# Reading a minibinder interface with a DUF433 protein, mutation by mutation

The starting design is an 88-residue helical minibinder that lays its third and fourth helices against a DUF433 domain-containing protein from Actinomycetota.

Starting binder: SRTLREFLSIAKNSTDMTSDEAQEFVDELVEAVRELMKEYGPSNQEIVLYLLEIKSMLAEAGDDRERISILRRRVAFQVIILIRIFDP

Target: MESHAAAEGITERALLERLVSEGLDTICHPGIVYRDGPTGRRAALAVGPDVWEVISALRYTTGNDEERVAALAEQFGLHPRHIRSAIDFAAAHREDIDTQVAANDAAAEEARRRVEQRSDLMAS

Here is the predicted structure of the unmutated complex.
Amino acid sequence: MESHAAAEGITERALLERLVSEGLDTICHPGIVYRDGPTGRRAALAVGPDVWEVISALRYTTGNDEERVAALAEQFGLHPRHIRSAIDFAAAHREDIDTQVAANDAAAEEARRRVEQRSDLMAS
Amino acid sequence: SRTLREFLSIAKNSTDMTSDEAQEFVDELVEAVRELMKEYGPSNQEIVLYLLEIKSMLAEAGDDRERISILRRRVAFQVIILIRIFDP
Repeated sequence: MESHAAAEGITERALLERLVSEGLDTICHPGIVYRDGPTGRRAALAVGPDVWEVISALRYTTGNDEERVAALAEQFGLHPRHIRSAIDFAAAHREDIDTQVAANDAAAEEARRRVEQRSDLMAS
Repeated sequence: SRTLREFLSIAKNSTDMTSDEAQEFVDELVEAVRELMKEYGPSNQEIVLYLLEIKSMLAEAGDDRERISILRRRVAFQVIILIRIFDP
């Protein structure tokens, strides 16, 4: 416990609080795990993508709920039940997941803007 | 050079790709993304970091073909994001 907390730069109490919170989430949402990534720790399908990825992709689907779930299942190569699990998790953790989607959008848009500015300069 | 749409087709359709082949494919994609994003340092771009995370998971997957297929489809989604941002 202590050496892991020190490695992540957090207190033992904060690590314990996180582990309890994550444990309760995974009990309530079978098939969801938490894992570390380059932009922080986040919820993911054990068998596939992060939850925020599924929600990001959901925005580009059309049709009724069943059709949208089927499209995501095909996109990610997963059984529809896993897509539903990610959506259910996101509905229960809306603010966190929306924040992760927005952060990814902002990073991609900033990357695009800088490329566009460089291209405009080189064209003149 | 390979376009983003060519990367997408390969990521979606190459069902027999080994872990090593998938890692090489991701390396090629990373280089293409770095070229596309000339003003970003390659090590600090979130998209590149996320692709390198998937590459690490591909290495851990070994010869688990189901796991490789899932990771390959995650790469395909990242390419779809790039296409929507850079080639709408």

Binder helix 3 runs past the target loop containing Pro38 and Thr39. Helix 4 crosses the target surface around Glu53 and Phe76, and its far end joins helix 2 against the target helix bearing Ala111 and Val115. All structures and binding outcomes here are computational estimates, and none has been measured.

Each design is compared with the parent sequence, meaning the best one so far, and mutations carry forward only where stated.

## Design 1: E46N

Binder Glu46, on helix 3, rests against target Thr39 and Ala107. Changing it to asparagine gives a predicted gain, and E46N joins the parent sequence. Asn46 touches Thr39 but no longer Ala107, so added contact does not explain the gain. A shorter, uncharged side chain may simply suit these neutral neighbours better.

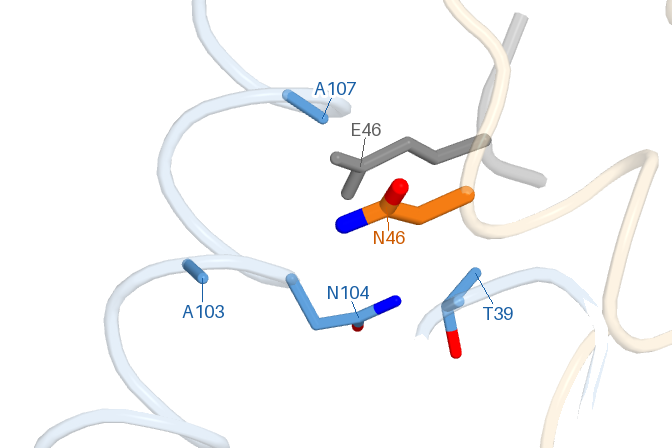
E46N near target Thr39, Asn104 and Ala107, with the old side chain gray, the new one orange and target residues blue. Only one of the repeated predictions is pictured each time, with dashes for its possible hydrogen bonds; the discussion ignores those that don't recur across predictions.

## Design 2: R74W/A76Y

On binder helix 4, Arg74 forms a salt bridge with target Glu53 and touches Pro49, while sitting near the target's positive Arg35 and Arg42. Binder Ala76 only grazes target Gln75. The double mutant scores far below the parent and cannot be placed reliably. Losing the salt bridge or adding bulky rings could be responsible, and this design cannot separate the mutations.

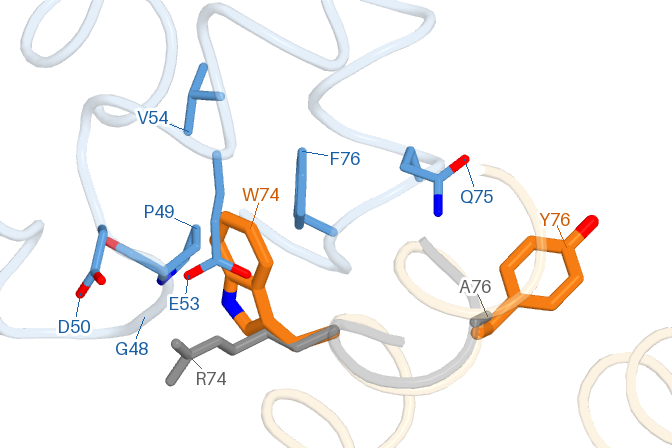
R74W/A76Y laid onto the parent's pose, near target Pro49, Glu53 and Gln75.

## Design 3: M37Y/I70F

In this parent, binder Met37 has no consistent target partner, while Ile70 leans on target Leu78. Predicted affinity is lower with aromatics at both positions. No dependable binding pose emerges, so crowding by either ring is only a guess.

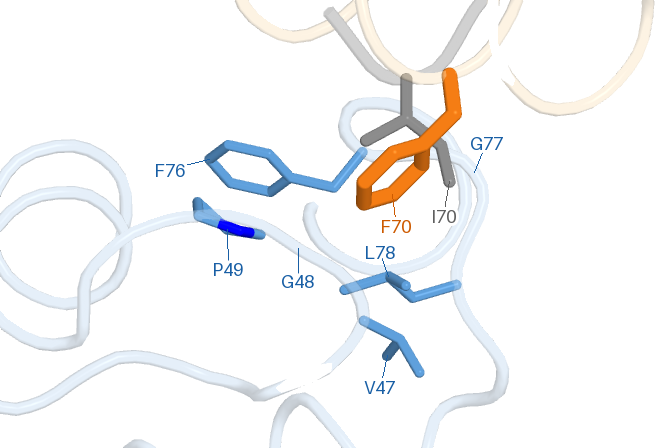
I70F beside target Val47, Phe76 and Leu78.

## Design 4: R74G

Glycine removes the binder side chain that pairs with target Glu53 and lies against Pro49. The predicted loss is large, and the binder's placement becomes uncertain. Arg74's salt bridge probably outweighs any repulsion from the nearby target arginines, although glycine's flexibility may also weaken helix 4.

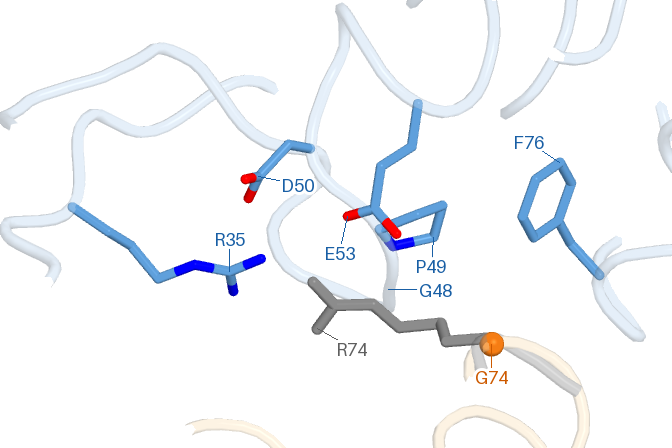
R74G laid onto the parent's pose, with target Arg35, Asp50 and Glu53.

## Design 5: Y40E/R73H

Binder Tyr40 lies along target Arg114, Val115 and Arg118, with a backbone hydrogen bond to Arg114. Binder Arg73 makes a salt bridge with target Glu74, hydrogen-bonds to its backbone and touches Gln75, Phe76 and Gly77. Together the mutations bring a large predicted gain, and both carry forward.

Glu40 has no lasting target contact, while His73 keeps the Gln75 to Gly77 stretch without the bonds to Glu74. Binder Asn46 now also reaches target Ala107. The contacts do not readily explain so large a gain, and neither mutation can be credited alone.

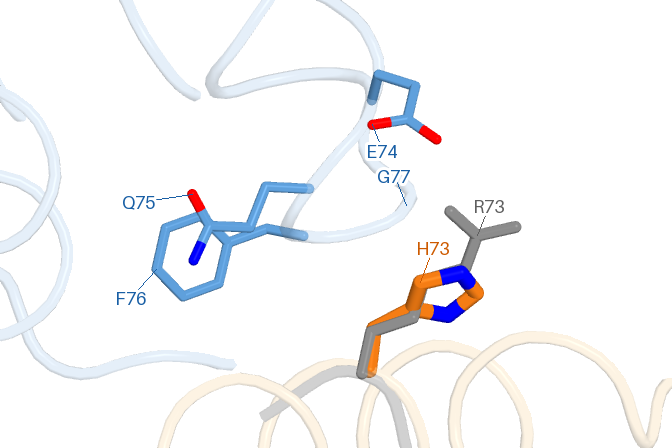
R73H against target Glu74, Gln75, Phe76 and Gly77.

## Design 6: Y50N

Binder Tyr50 sits against target Pro38, Thr39 and Trp52, hydrogen-bonding to Thr39 and Trp52. With asparagine there, predicted affinity is essentially unchanged, and the parent keeps its tyrosine. Asn50 only brushes target Thr39, Trp52 and Asn104, while binder Leu49 picks up Thr39. That may compensate, or the tyrosine may contribute less than its contacts suggest.

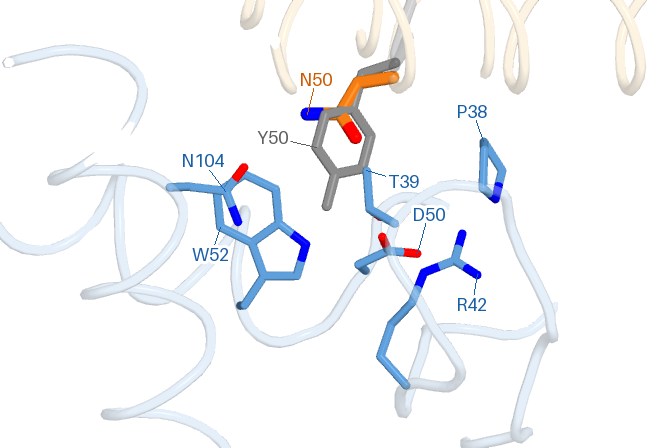
Y50N among target Pro38, Thr39, Trp52 and Asn104.

## Design 7: F86I

Near the end of helix 4, binder Phe86 meets target Val115. Isoleucine is predicted to destabilize the complex severely. Ile86 touches target Ala111, Arg112 and Val115, but binder Asn46 loses target Ala107 and binder Tyr50 loses target Pro38. Replacing a flat ring with a branched side chain may alter how the whole binder sits, at helix 3's expense.

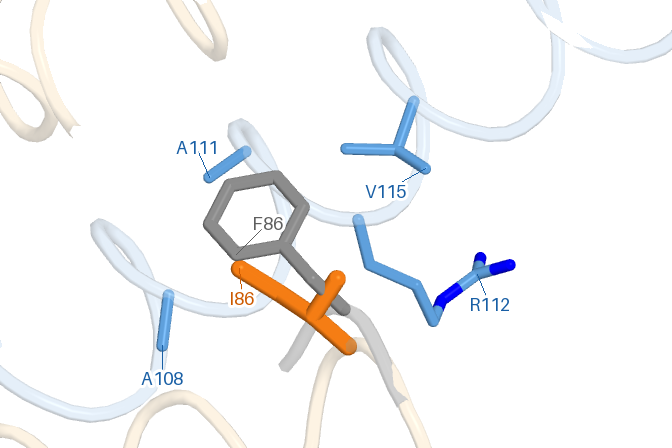
F86I near target Ala111, Arg112 and Val115, with the old binder laid onto the new pose.

## Design 8: F77Y/R84Y

Binder Phe77 nestles among target Glu53, Ala57 and Phe76, and binder Arg84 lies against target Tyr60. With both changed to tyrosine, the design scores far below the parent.

Tyr77 keeps its neighbours and adds a hydrogen bond to target Ser56, whereas Tyr84 leaves Tyr60 and only skims target Arg112. Binder Asn46 also loses target Ala107. The cost could come from burying a hydroxyl at 77, losing the Tyr60 contact, or both.

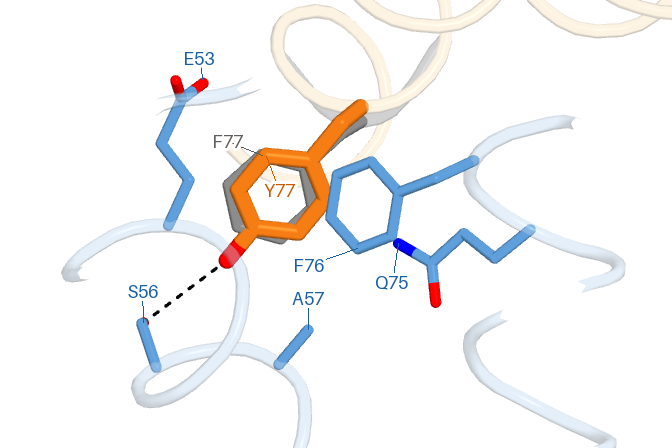
F77Y beside target Glu53, Ser56, Ala57 and Phe76.

## Design 9: H73D

Aspartate replaces binder His73, which covers target Gln75, Phe76 and Gly77. Predicted affinity is much lower, with no trustworthy pose. A short carboxylate probably covers this stretch poorly, and it may be repelled by nearby target Glu74.

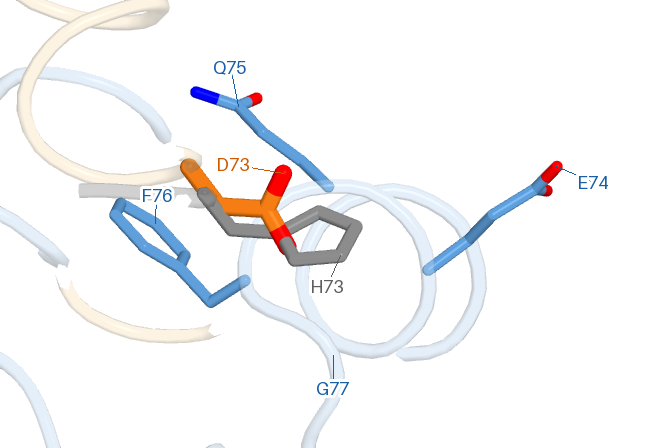
H73D next to target Glu74, Gln75, Phe76 and Gly77.

## Design 10: R84A

Binder Arg84, the neighbour of target Tyr60, is trimmed to alanine. The result is a large predicted loss. Ala84 still touches Tyr60, so the identity of the partner does not explain it. A methyl group probably cannot match what a long, positive side chain offers an aromatic ring: broad contact and possibly a cation–π attraction.

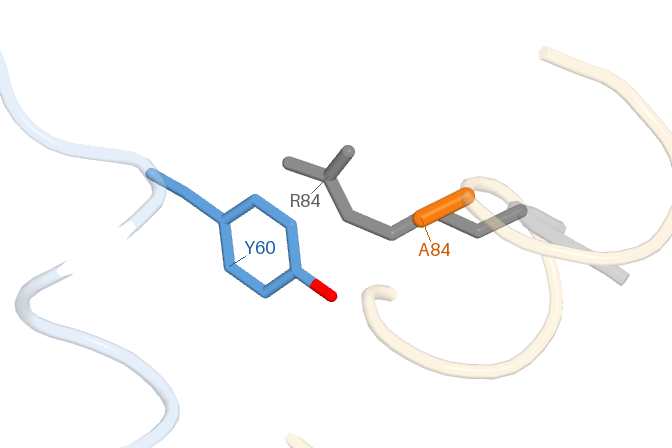
R84A beside target Tyr60.

## Design 11: L49M/R74Y

Binder Leu49 touches target Pro38, and in this parent binder Arg74 forms salt bridges with both target Asp50 and Glu53. The pair is predicted to destabilize the complex greatly, leaving no reliable pose. Tyrosine cannot replace those charge pairs, which fits the earlier Arg74 variants, though Met49 may share the cost.

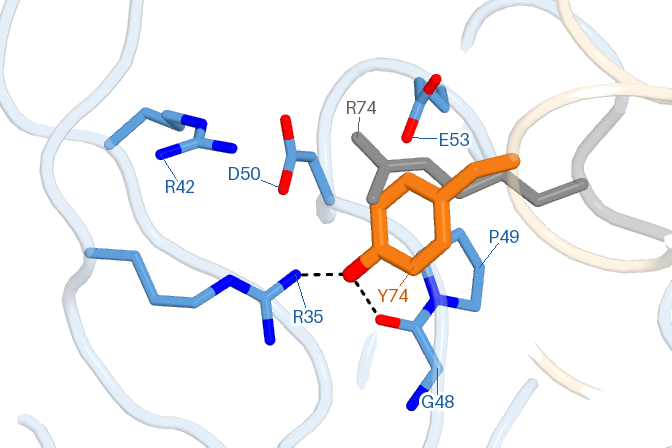
R74Y among target Arg35, Arg42, Asp50 and Glu53.

## Design 12: I70N

Binder Ile70 now sits against target Val47 and Leu78, both hydrophobic. The asparagine variant scores below the parent. Asn70 hydrogen-bonds to the backbone of Val47 but gives up the nonpolar contacts. That is probably a poor trade, because an amide must shed water to make such a bond.

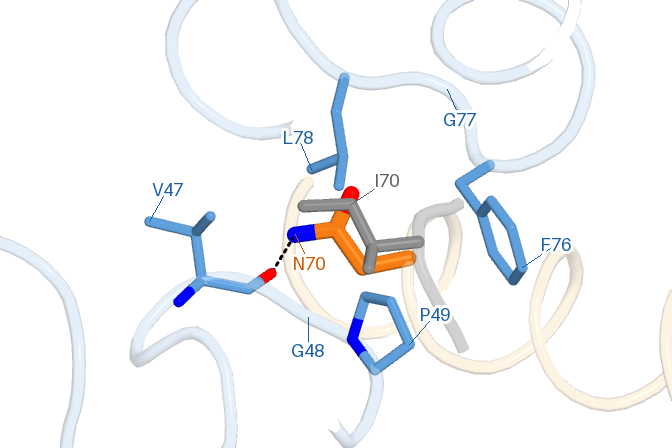
I70N near target Val47, Gly48 and Leu78.

## Design 13: I70K

The same binder isoleucine, next to target Val47 and Leu78, becomes lysine. Here the predicted loss is large. Lys70 retains only Leu78, and binder His73 loses target Phe76. Binder Tyr50 trades target Pro38 and its hydrogen bond to Thr39 for Glu53, while binder Glu39 gains a salt bridge to target Arg114. A charge on this hydrophobic patch seems to unsettle the wider interface.

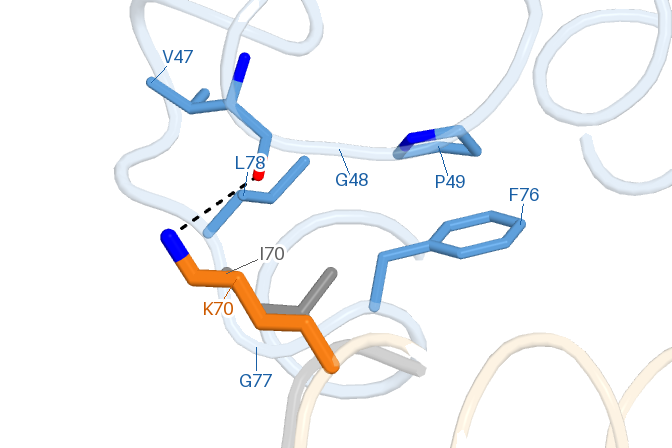
I70K near target Val47, Phe76 and Leu78.

## Design 14: H73L

Leucine takes the place of binder His73 alongside target Gln75, Phe76 and Gly77. The design scores far below the parent. The binder is modelled in a different pose, with Leu73 against target Leu16. Together with H73D, this suggests that histidine's flat, polar ring fits the original site in a way neither a hydrophobic branch nor a small acid reproduces.

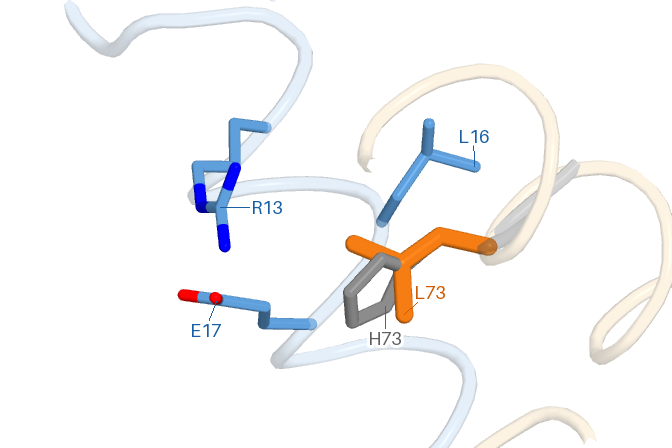
H73L near target Arg13, Leu16 and Glu17, with the old binder laid onto the new pose.

## Design 15: I85Q

Binder Ile85 rests on target Ala108 and Arg112, a helical turn apart. Glutamine makes predicted affinity much lower. Gln85 keeps Ala108 but loses Arg112, and a new salt bridge from binder Glu39 to target Arg114 does not make up the difference. The site likely prefers a hydrophobic group that can lie along the arginine's carbon chain.

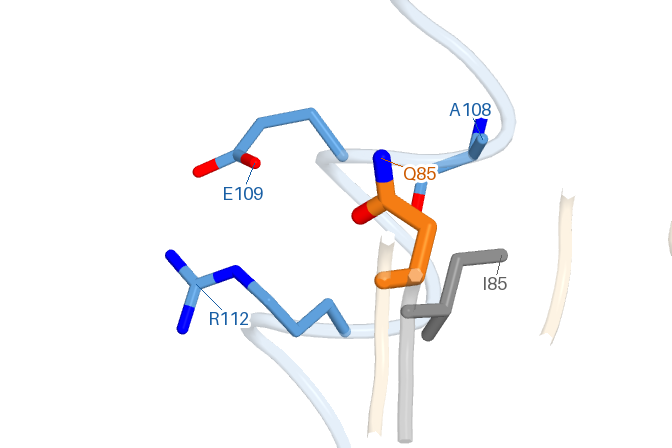
I85Q against target Ala108, Glu109 and Arg112.

## Design 16: L49M

Binder Leu49, which contacts target Pro38, now changes to methionine on its own. This gives a predicted loss. Met49 reaches both Pro38 and Thr39, but binder Asn46 loses target Ala107, and the more flexible side chain may cost more to hold still. The milder result suggests that R74Y added substantially to the loss in design 11.

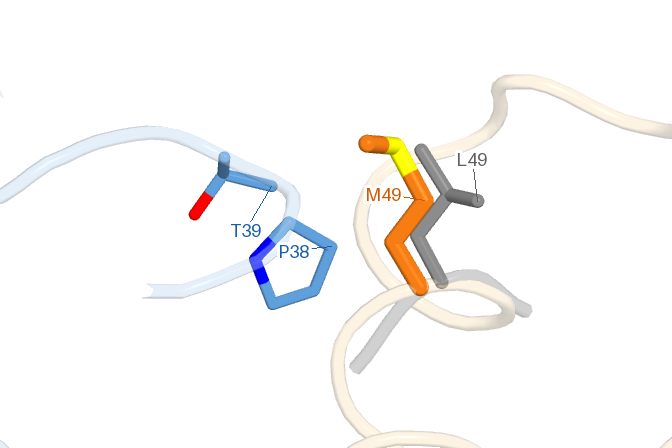
L49M beside target Pro38 and Thr39.

## Design 17: F77I

Isoleucine replaces the binder ring lying among target Glu53, Ala57 and Phe76. It is predicted to destabilize the complex substantially. Ile77 keeps Ala57 and Phe76 but exchanges Glu53 for Gln75, and binder His73 loses target Gly77. A broad phenyl ring probably fills this space better than a shorter, branched group.

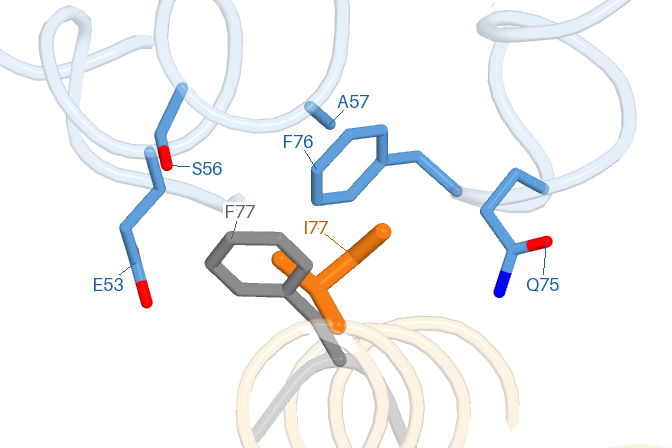
F77I among target Glu53, Ala57, Gln75 and Phe76.

## Design 18: Q78Y

Binder Gln78 hydrogen-bonds to target Glu53. With tyrosine there, predicted affinity is much higher, and Q78Y enters the parent sequence. Tyr78 still hydrogen-bonds to Glu53 and also presses against target Trp52 and Glu53. The likely advantage is that the ring buries more surface without sacrificing the polar interaction.

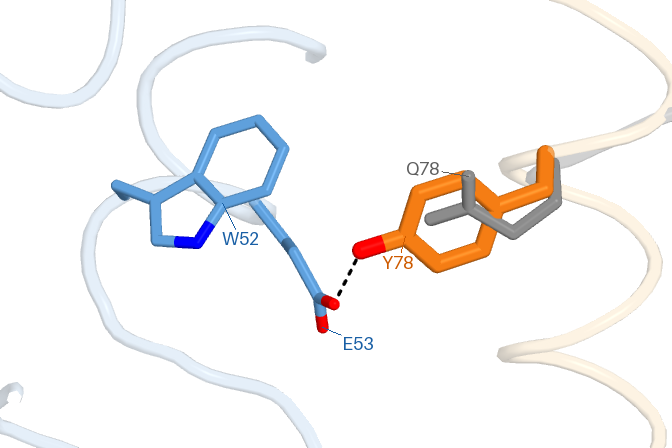
Q78Y beside target Trp52 and Glu53.

## Design 19: P42V

Binder Pro42 lies in the loop between helices 2 and 3, with no persistent target contact. The valine variant scores far below the parent.

The pose shifts, bringing Val42 against target Ala111 and Arg114. Hydrogen bonds appear from binder Gly41, Asn44 and Tyr50 to target Arg114, Glu110 and Glu53, respectively. Meanwhile binder Met37 loses target Ala111, and binder Asn46 loses target Ala107 and the hydrogen bond it makes to Asn104 in this parent. Proline's rigidity may help hold the flanking helices in a better position.

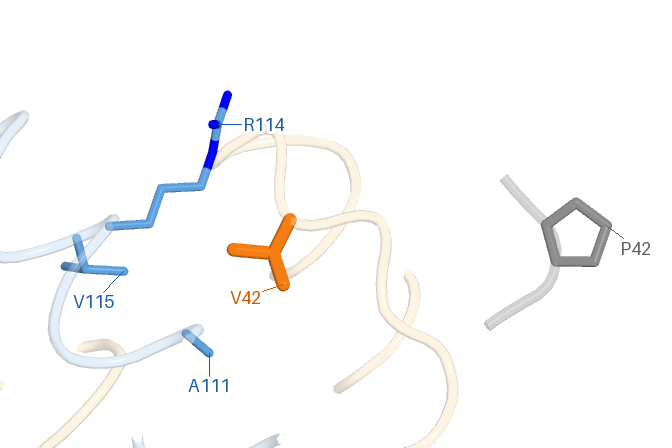
P42V near target Ala111, Arg114 and Val115, with the old binder laid onto the new pose.

## What this target wants from a binder

The best overall is design 18, carrying Y40E/E46N/R73H/Q78Y. It scores far above the start, and its interface is confidently predicted.

Final binder: SRTLREFLSIAKNSTDMTSDEAQEFVDELVEAVRELMKEEGPSNQNIVLYLLEIKSMLAEAGDDRERISILRHRVAFYVIILIRIFDP

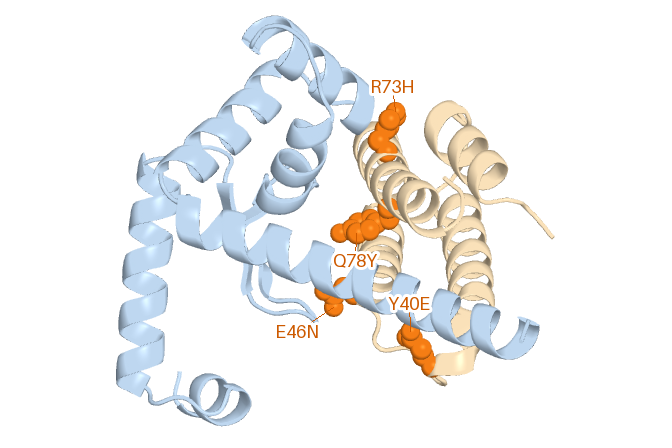
The final complex, with the target pale blue, the binder pale orange and the Y40E/E46N/R73H/Q78Y side chains as orange spheres.

The predictions favor an interface carried by binder helix 4. At its centre, they favor arginine at 74 to pair with target Asp50 and Glu53, phenylalanine at 77 against target Ala57 and Phe76, and tyrosine at 78 to cover target Trp52 while bonding to Glu53.

On one side of that centre, they prefer hydrophobic Ile70 on target Val47 and Leu78, and His73 along target Gln75 to Gly77, although histidine outscores arginine only in a design that also has Y40E. On the other, they prefer a long, positive Arg84 at target Tyr60, with hydrophobic Ile85 and aromatic Phe86 along target Ala108, Arg112 and Val115. Elsewhere on the binder, neutral Asn46, Leu49 and loop Pro42 are favored, while position 50 accepts tyrosine or asparagine.

The predictions argue against removing the binder's arginines at 74 and 84, putting polar groups at 70 or 85, swapping the rings at 77 or 86 for isoleucine, or placing aspartate or leucine at 73. Several lower-scoring designs gain hydrogen bonds or salt bridges, so weigh any new contact against the packing it displaces.